The surface this binder covers has two faces. One is built from strands and loops near the start of the target chain, the other from helices further along. The target is a CarD-like/TRCF RNAP-interacting domain-containing protein from Amedibacterium intestinale, and the sequence here may be only one domain of it. The binder is a small helical protein of 67 residues. Every structure and every binding effect I describe is computed, not measured in the laboratory.

Here is the target: MPEVGDIVLYRLVVSEFYGIEKEKKNSFCKIRSLEGDGCEFKVPYENVSIHMRTIPNTNELEELLNSLKEMHLYQITRTAVDKICRPVINSFDMEEWMHLLLSLFADKKRAGREKRKFSQKEAMYYHILMQRFISIFSYVLKKDNMQIEKMLLDKLEAAT

And here is the starting binder: DKYFKKRMREILDFAEKGKYSKAMIEVVDLFLEVGDDEEQLYFLLTTFMLLNGDKEKAKEFLREVVA

Predicted starting complex, target first:
């Protein structure tokens, strides 16, 4: 359970859970993005465990990257994109996130080779996962987003 | 439907105030909540990338979803 002062992943980006605001009978979590213009959010307190994830440490991220070699690609058919991707996106399992990202990356490359388009839903899920990992790795490793994006793409390429 | 329209108005209000980063985050959040083929959300995300000055990402995303 995240607490005030924690650094968390909120939706797409690493953020600070910086306070709780009370309004009548309701409590709201105050969240501030640590990237960009510092967007602030007010989220019902009863939903805190649904919306926020704790940030892994360096060792956990290194283990995650090392696991790419052992991951087997699975196919994401057009009719099953939401059925496969949505539960993973809504989970808090980074190994599942990375596995899905790798599979979407491989499908993106295959689509390019076959001169067909990557579907709209696949592109959105790929964008979400890439942005989450860029934000997490950038924060933990203290590197800018461009450096992290290049590193992630190199790792994904090597594993496919 | 009524909830979707409410969320869309909130997203557009952020964009009208120039808060494009927040608008993009809210578009993704709405996409995750509704989960259907909402072409409006893809269009808005691309538009907000452009307005936020992220032209290369917007072009890449648009090329991937248009055809």

On the target's strand-and-loop face, look for Tyr10, Arg11, Cys39 and Phe41. On its helical face, look for Arg86, Ile89, Met124, Tyr125 and Ile128. The surface mixes greasy and aromatic patches with positive charge. In each round we make changes to the working design, which at first is simply the starting binder, and ask what the model expects.

The first round is p.Asp29Arg + p.Leu32Ile. Compared with the working design, the pair is predicted to reduce affinity for the target. Both residues sit on the binder's second helix. Asp29 forms a salt bridge with the target's Arg11, while Leu32 packs on target Ile89 and Ile128 and its backbone hydrogen-bonds to Arg86. With the changes, the model finds no placement it trusts, so no new contacts can be read. A likely reason is that arginine at 29 puts positive charge opposite positive charge. The working design stays as it is.

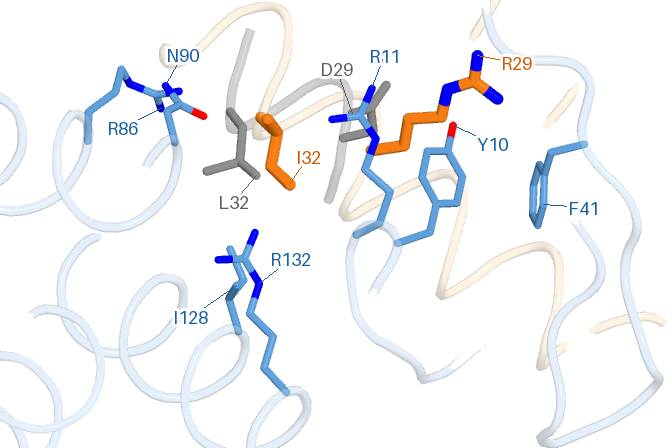
Close-up of p.Asp29Arg + p.Leu32Ile, old side chains gray, new ones orange, and target residues including Arg11, Phe41, Arg86 and Ile128 blue. Here and below, any dashes link polar atoms that lie close in one sampled model; the discussion ignores those that don't recur across predictions.

Next, p.Leu32Ile returns, now as p.Leu32Ile + p.Glu64Ile. Assuming the binder acquires both, the complex is expected to be about as stable as before. Ile32 keeps all of Leu32's contacts: Ile89, Ile128 and the backbone bond to Arg86. On the last helix, Glu64 gives up its salt bridge with target Lys108, and Ile64 packs on Phe118 instead. Perhaps the greasy contact makes up for the lost charge pair. We don't carry the changes forward.

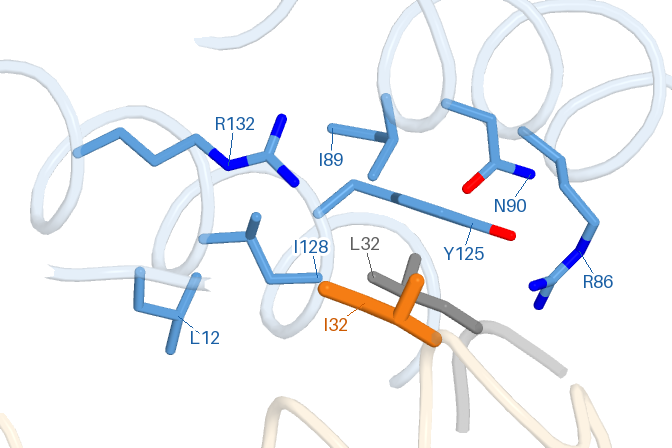
Close-up of p.Leu32Ile, with target residues including Arg86, Ile89 and Ile128.

Now consider p.Phe31His + p.Arg63Asp, which in the model tends to worsen binding. Phe31 packs on the target's Met124, Tyr125 and Ile128, and its backbone bonds to Arg86. Arg63, on the last helix, has no steady contact to lose. The variant's pose is too uncertain to show what His31 does, but histidine is more polar than phenylalanine and probably suits that greasy pocket less well. The working design stands.

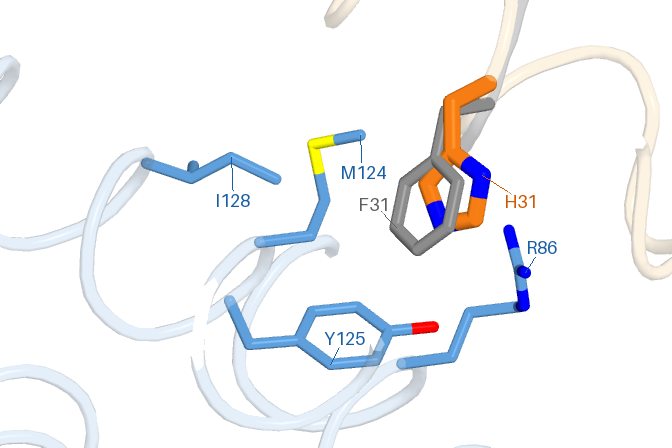
Close-up of p.Phe31His, with target residues Arg86, Met124, Tyr125 and Ile128.

We move to the loop after the second helix. The predicted grip of the p.Gly35Trp + p.Asp36Trp variant on the target loosens, and by a large margin. Gly35 only grazes target Arg86 and Lys121, and Asp36 has no lasting contact, so little is lost directly. The model can't place the new loop reliably. Two bulky rings may simply be too much for it. We keep what we had.

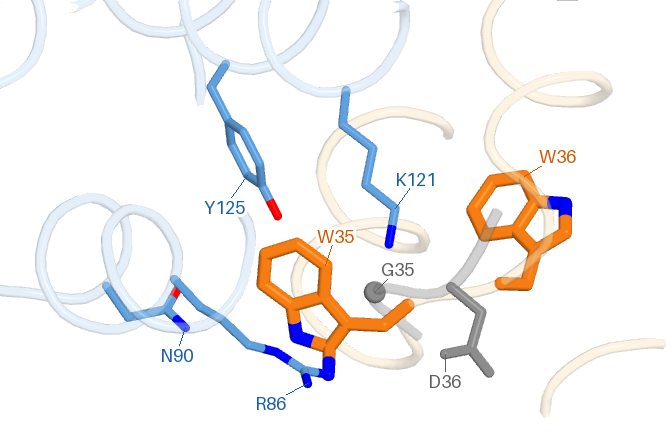
Close-up of p.Gly35Trp + p.Asp36Trp, with target residues Arg86, Asn90, Lys121 and Tyr125.

Position 29 comes up again. Upon p.Asp29Arg + p.Lys57Pro, the complex is predicted to form less readily. The salt bridge from Asp29 to target Arg11 is at stake once more, while Lys57, on the last helix, merely brushes Gln131 and Glu149. No dependable pose emerges. Here there are two suspects, since proline tends to disrupt helices, and the round can't separate them. Nothing is adopted.

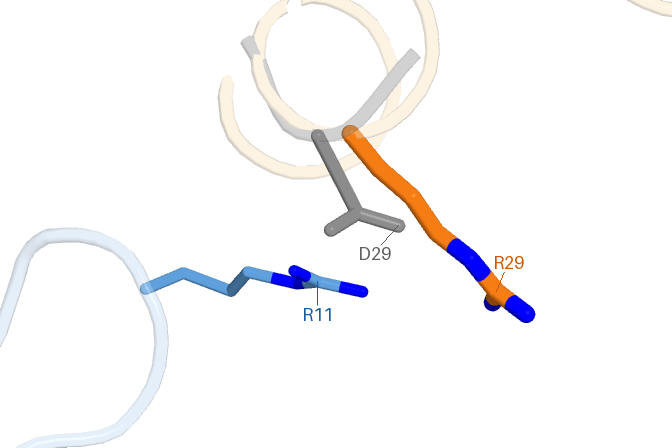
Close-up of p.Asp29Arg, with target residue Arg11.

What if position 29 keeps its negative charge? Compared with the working design, p.Asp29Glu + p.Leu32Phe is predicted to reduce affinity for the target. Glutamate could in principle still pair with Arg11, and phenylalanine is greasy enough for Ile89 and Ile128. Yet the model has no confidence in where either lands. Both side chains are larger than the ones they replace, so crowding is possible, but the contacts don't settle it. The working design is unchanged.

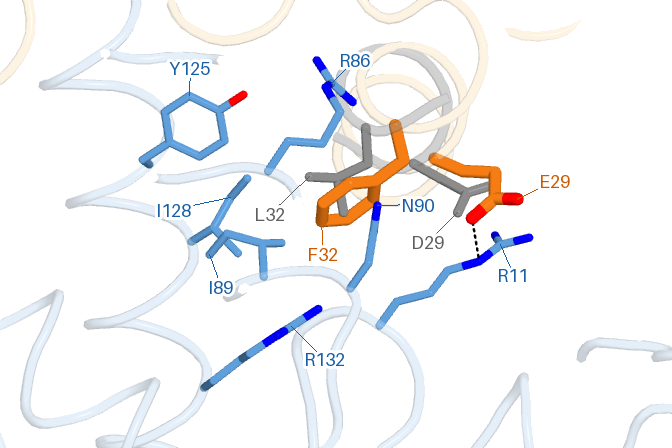
Close-up of p.Asp29Glu + p.Leu32Phe, with target residues including Arg11, Arg86, Ile89 and Ile128.

Now two gentle changes, p.Glu39Asp + p.Lys57Arg. Assuming the binder acquires them, the complex is predicted to be about as stable as before. Residue 39, on the third helix, touches target Gln120 only lightly, as glutamate or as aspartate. Arg57 turns Lys57's glancing contact into a salt bridge with Glu149. That new pair may add little if water already satisfies both charges. The changes are set aside.

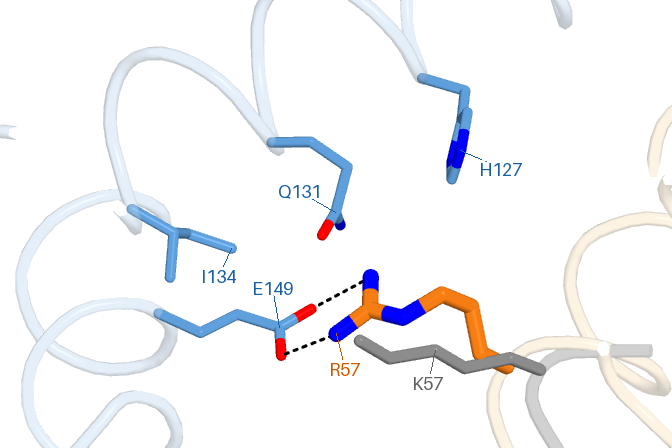
Close-up of p.Lys57Arg, with target residues His127, Gln131, Ile134 and Glu149.

Consider p.Leu32Met + p.Val65Ala, which is predicted to leave binding more or less alone. Met32 keeps the backbone bond to Arg86 and the packing on Ile89, but loses Ile128. On the last helix, Val65 packs on target Gln120, whereas the smaller Ala65 just skims Phe118. Methionine is still greasy, which probably helps position 32 tolerate it. The working design carries on as before.

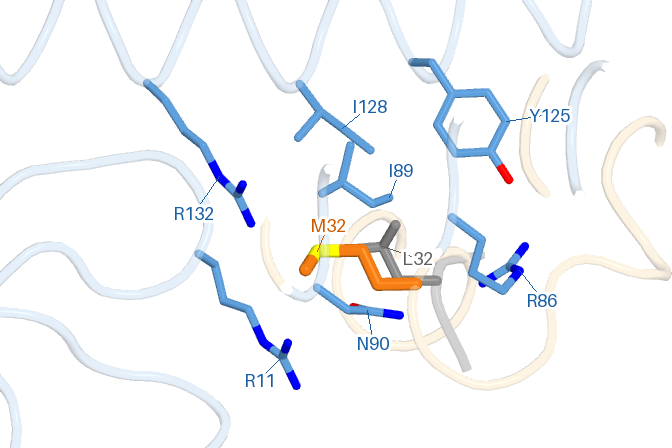
Close-up of p.Leu32Met, with target residues including Arg86, Ile89, Tyr125 and Ile128.

Another round takes in position 29. The modelled grip of the p.Ser21Trp + p.Asp29Asn variant on the target loosens, and heavily. Ser21, at the start of the second helix, lightly touches target Asp37 and Cys39, and tryptophan is far bulkier. Asparagine is close to aspartate in size but carries no charge, so it can't form the salt bridge with Arg11. That loss may contribute, though the variant has no trustworthy pose and the tryptophan is an equal suspect. We don't keep the pair.

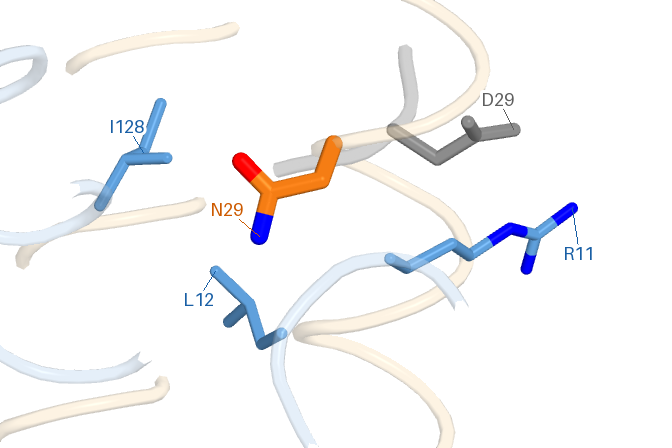
Close-up of p.Asp29Asn, the variant laid onto the earlier design's pose, with target residues Arg11, Leu12 and Ile128.

Upon p.Glu39Leu + p.Glu60Arg, the complex is predicted to form about as readily. Leu39 touches Gln120 as faintly as Glu39 did. At position 60, on the last helix, the charge flips and so does the partner: Glu60 pairs with target Lys108, Arg60 with Glu149. One salt bridge replaces another, which may be why the balance holds, even though Phe31 loses its backbone bond to Arg86. The working design remains in place.

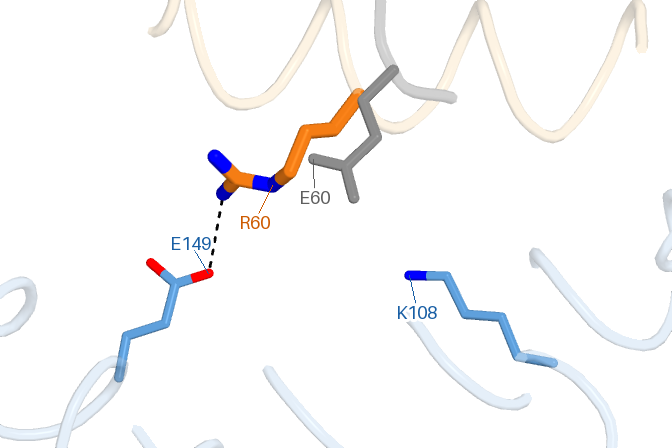
Close-up of p.Glu60Arg, with target residues Lys108 and Glu149.

Back to the loop. Compared with the working design, p.Asp36Trp + p.Ala67Met is predicted to reduce affinity for the target, and by a lot. Asp36 has no steady contact here, and Ala67, at the very end of the chain, barely meets target Lys117. The old contacts therefore don't explain so large a drop, and the new pose is too doubtful to help. We leave both changes behind.

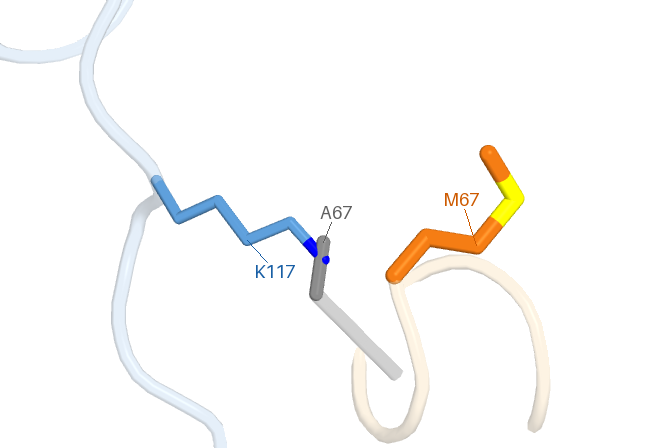
Close-up of p.Ala67Met, with target residue Lys117.

Position 32 returns with p.Glu10Lys + p.Leu32Trp. Assuming the binder acquires both, the complex is predicted to be more stable. Trp32 still packs on target Ile89 and keeps the backbone bond to Arg86. It loses Ile128 but now packs on Arg86 and Tyr125 as well. Its broad aromatic surface probably helps. Residue 10, on the first helix, has no steady contact before or after. The whole pose shifts, too: Lys19 now packs on Cys39, and Ser21 packs on Val13 and hydrogen-bonds to Ser33, while Tyr42 loses its packing on Gln120 and Met124. The gain belongs to the pair, and both changes enter the working design.

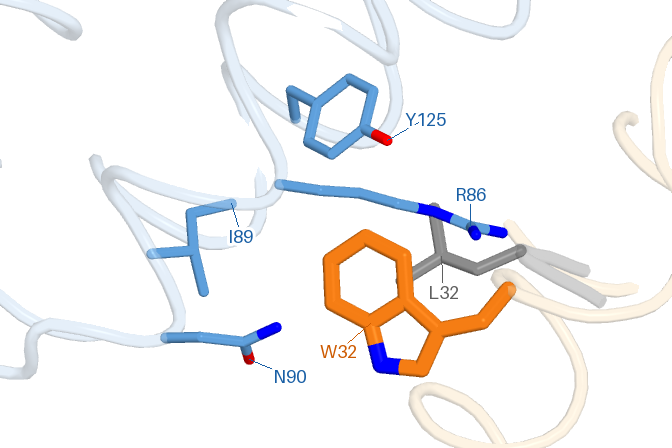
Close-up of p.Leu32Trp, the old binder laid onto the new pose, with target residues Arg86, Ile89, Asn90 and Tyr125.

From this new base, consider p.Ile25Met + p.Asn52Ser, which in the model tends to worsen binding badly. Ile25, on the second helix, packs on target Tyr10, Arg11, Val13 and Phe41, and Met25 keeps all but Arg11. Asn52, on the third helix, packs on Gln131 and hydrogen-bonds to Arg132. The shorter Ser52 only grazes Gln131. These losses point the right way but look small for such a fall. Neither change is kept.

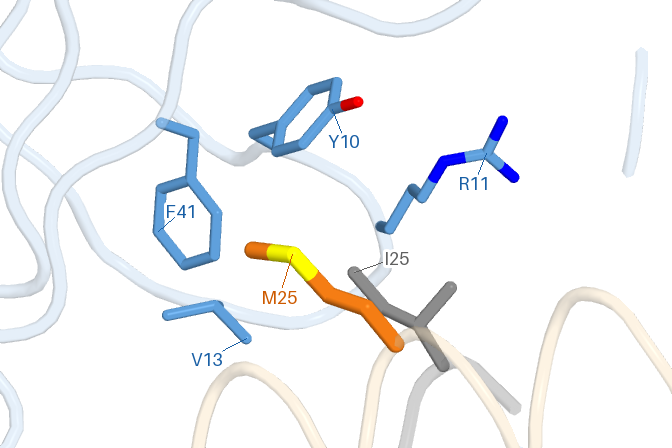
Close-up of p.Ile25Met, with target residues Tyr10, Arg11, Val13 and Phe41.

The predicted grip of the p.Lys22Leu + p.Asp36Thr variant on the target loosens, again by a wide margin. Lys22, on the second helix, packs on target Cys39 and Phe41. In the shifted pose, Asp36 now forms a salt bridge with Lys121, despite having the target's like-charged Asp82 nearby. Both changes remove a charge, and threonine can't replace that salt bridge. Still, no reliable pose shows which loss matters more. The working design holds.

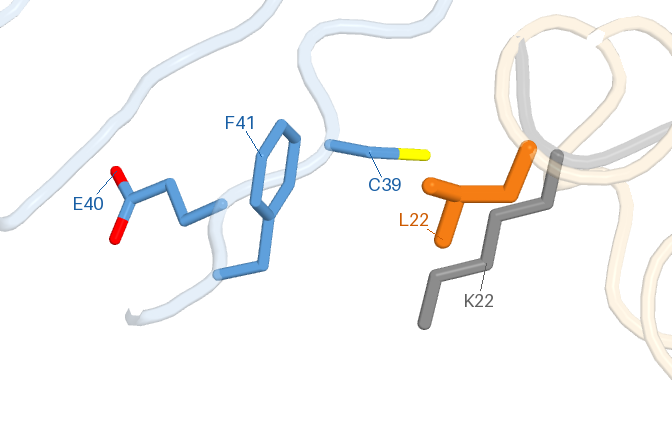
Close-up of p.Lys22Leu, with target residues Cys39, Glu40 and Phe41.

Upon p.Phe31Leu + p.Gly35Glu, the complex is predicted to form less readily. Phe31 packs on target Met124 and Tyr125, and Gly35's backbone bonds to Lys121. In the variant the binder settles into a different pose, where neither Leu31 nor Glu35 has a steady contact. Leucine is greasy but lacks the aromatic ring, which may matter beside Tyr125. We stay with the working design.

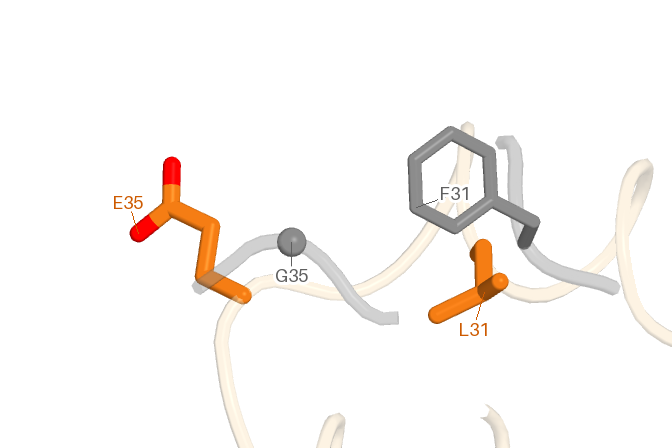
Close-up of p.Phe31Leu + p.Gly35Glu, the old binder laid onto the new pose, with no target residue close enough to be drawn.

Now p.Gly18Lys + p.Ile25Tyr. Compared with the working design, the pair is predicted to enhance affinity for the target, and greatly. Tyr25 keeps Ile25's packing on Tyr10, Arg11 and Phe41, trades Val13 for Leu12, and adds hydrogen bonds: its side chain to the backbone of Tyr10, its own backbone to Arg11. Tyrosine can pack and hydrogen-bond at once, which probably suits this mixed patch. Lys18, in the loop before the second helix, only brushes Asp37, as Gly18 did. Elsewhere, Leu45 gains Gln120 and Phe48 gains His127, while Asn52 loses Gln131. We carry both changes forward.

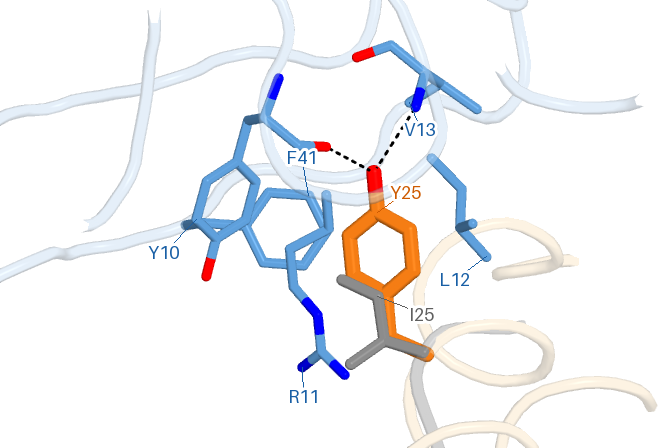
Close-up of p.Ile25Tyr, with target residues including Tyr10, Arg11, Leu12 and Phe41.

That gives the best design overall, predicted to bind far better than the starting binder. It carries Lys10, Lys18, Tyr25 and Trp32: DKYFKKRMRKILDFAEKKKYSKAMYEVVDLFWEVGDDEEQLYFLLTTFMLLNGDKEKAKEFLREVVA

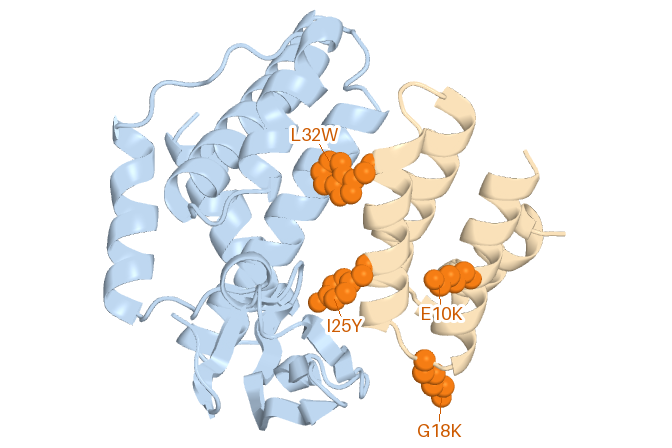
The whole final complex, target pale blue and binder pale orange, with the side chains that differ from the start as orange spheres.

So what does this target want from a binder? The predictions favor a second helix that does most of the work. At position 25 they favor tyrosine, to pack against Tyr10, Arg11 and Phe41 and hydrogen-bond as well. At 32 they favor tryptophan, against Arg86, Ile89 and Tyr125. Isoleucine and methionine look tolerable there, and phenylalanine was tried only alongside a change at 29. Both gains came in pairs, so the credit stays provisional.

At 31, keep phenylalanine for Met124 and Tyr125; histidine and leucine both came out worse, each with a partner change. At 29, keep aspartate facing Arg11: arginine, asparagine and even glutamate all appeared in losing pairs. Lysine at 22, glycine at 35 and aspartate at 36 also look worth keeping, with the same caution. On the outer helices, positions 39, 60, 64 and 65 seem forgiving, and 57 accepts arginine. What the predictions advise against is bulk in the loop at 35 and 36, positive charge facing Arg11, and the loss of aromatic packing against the target's helices.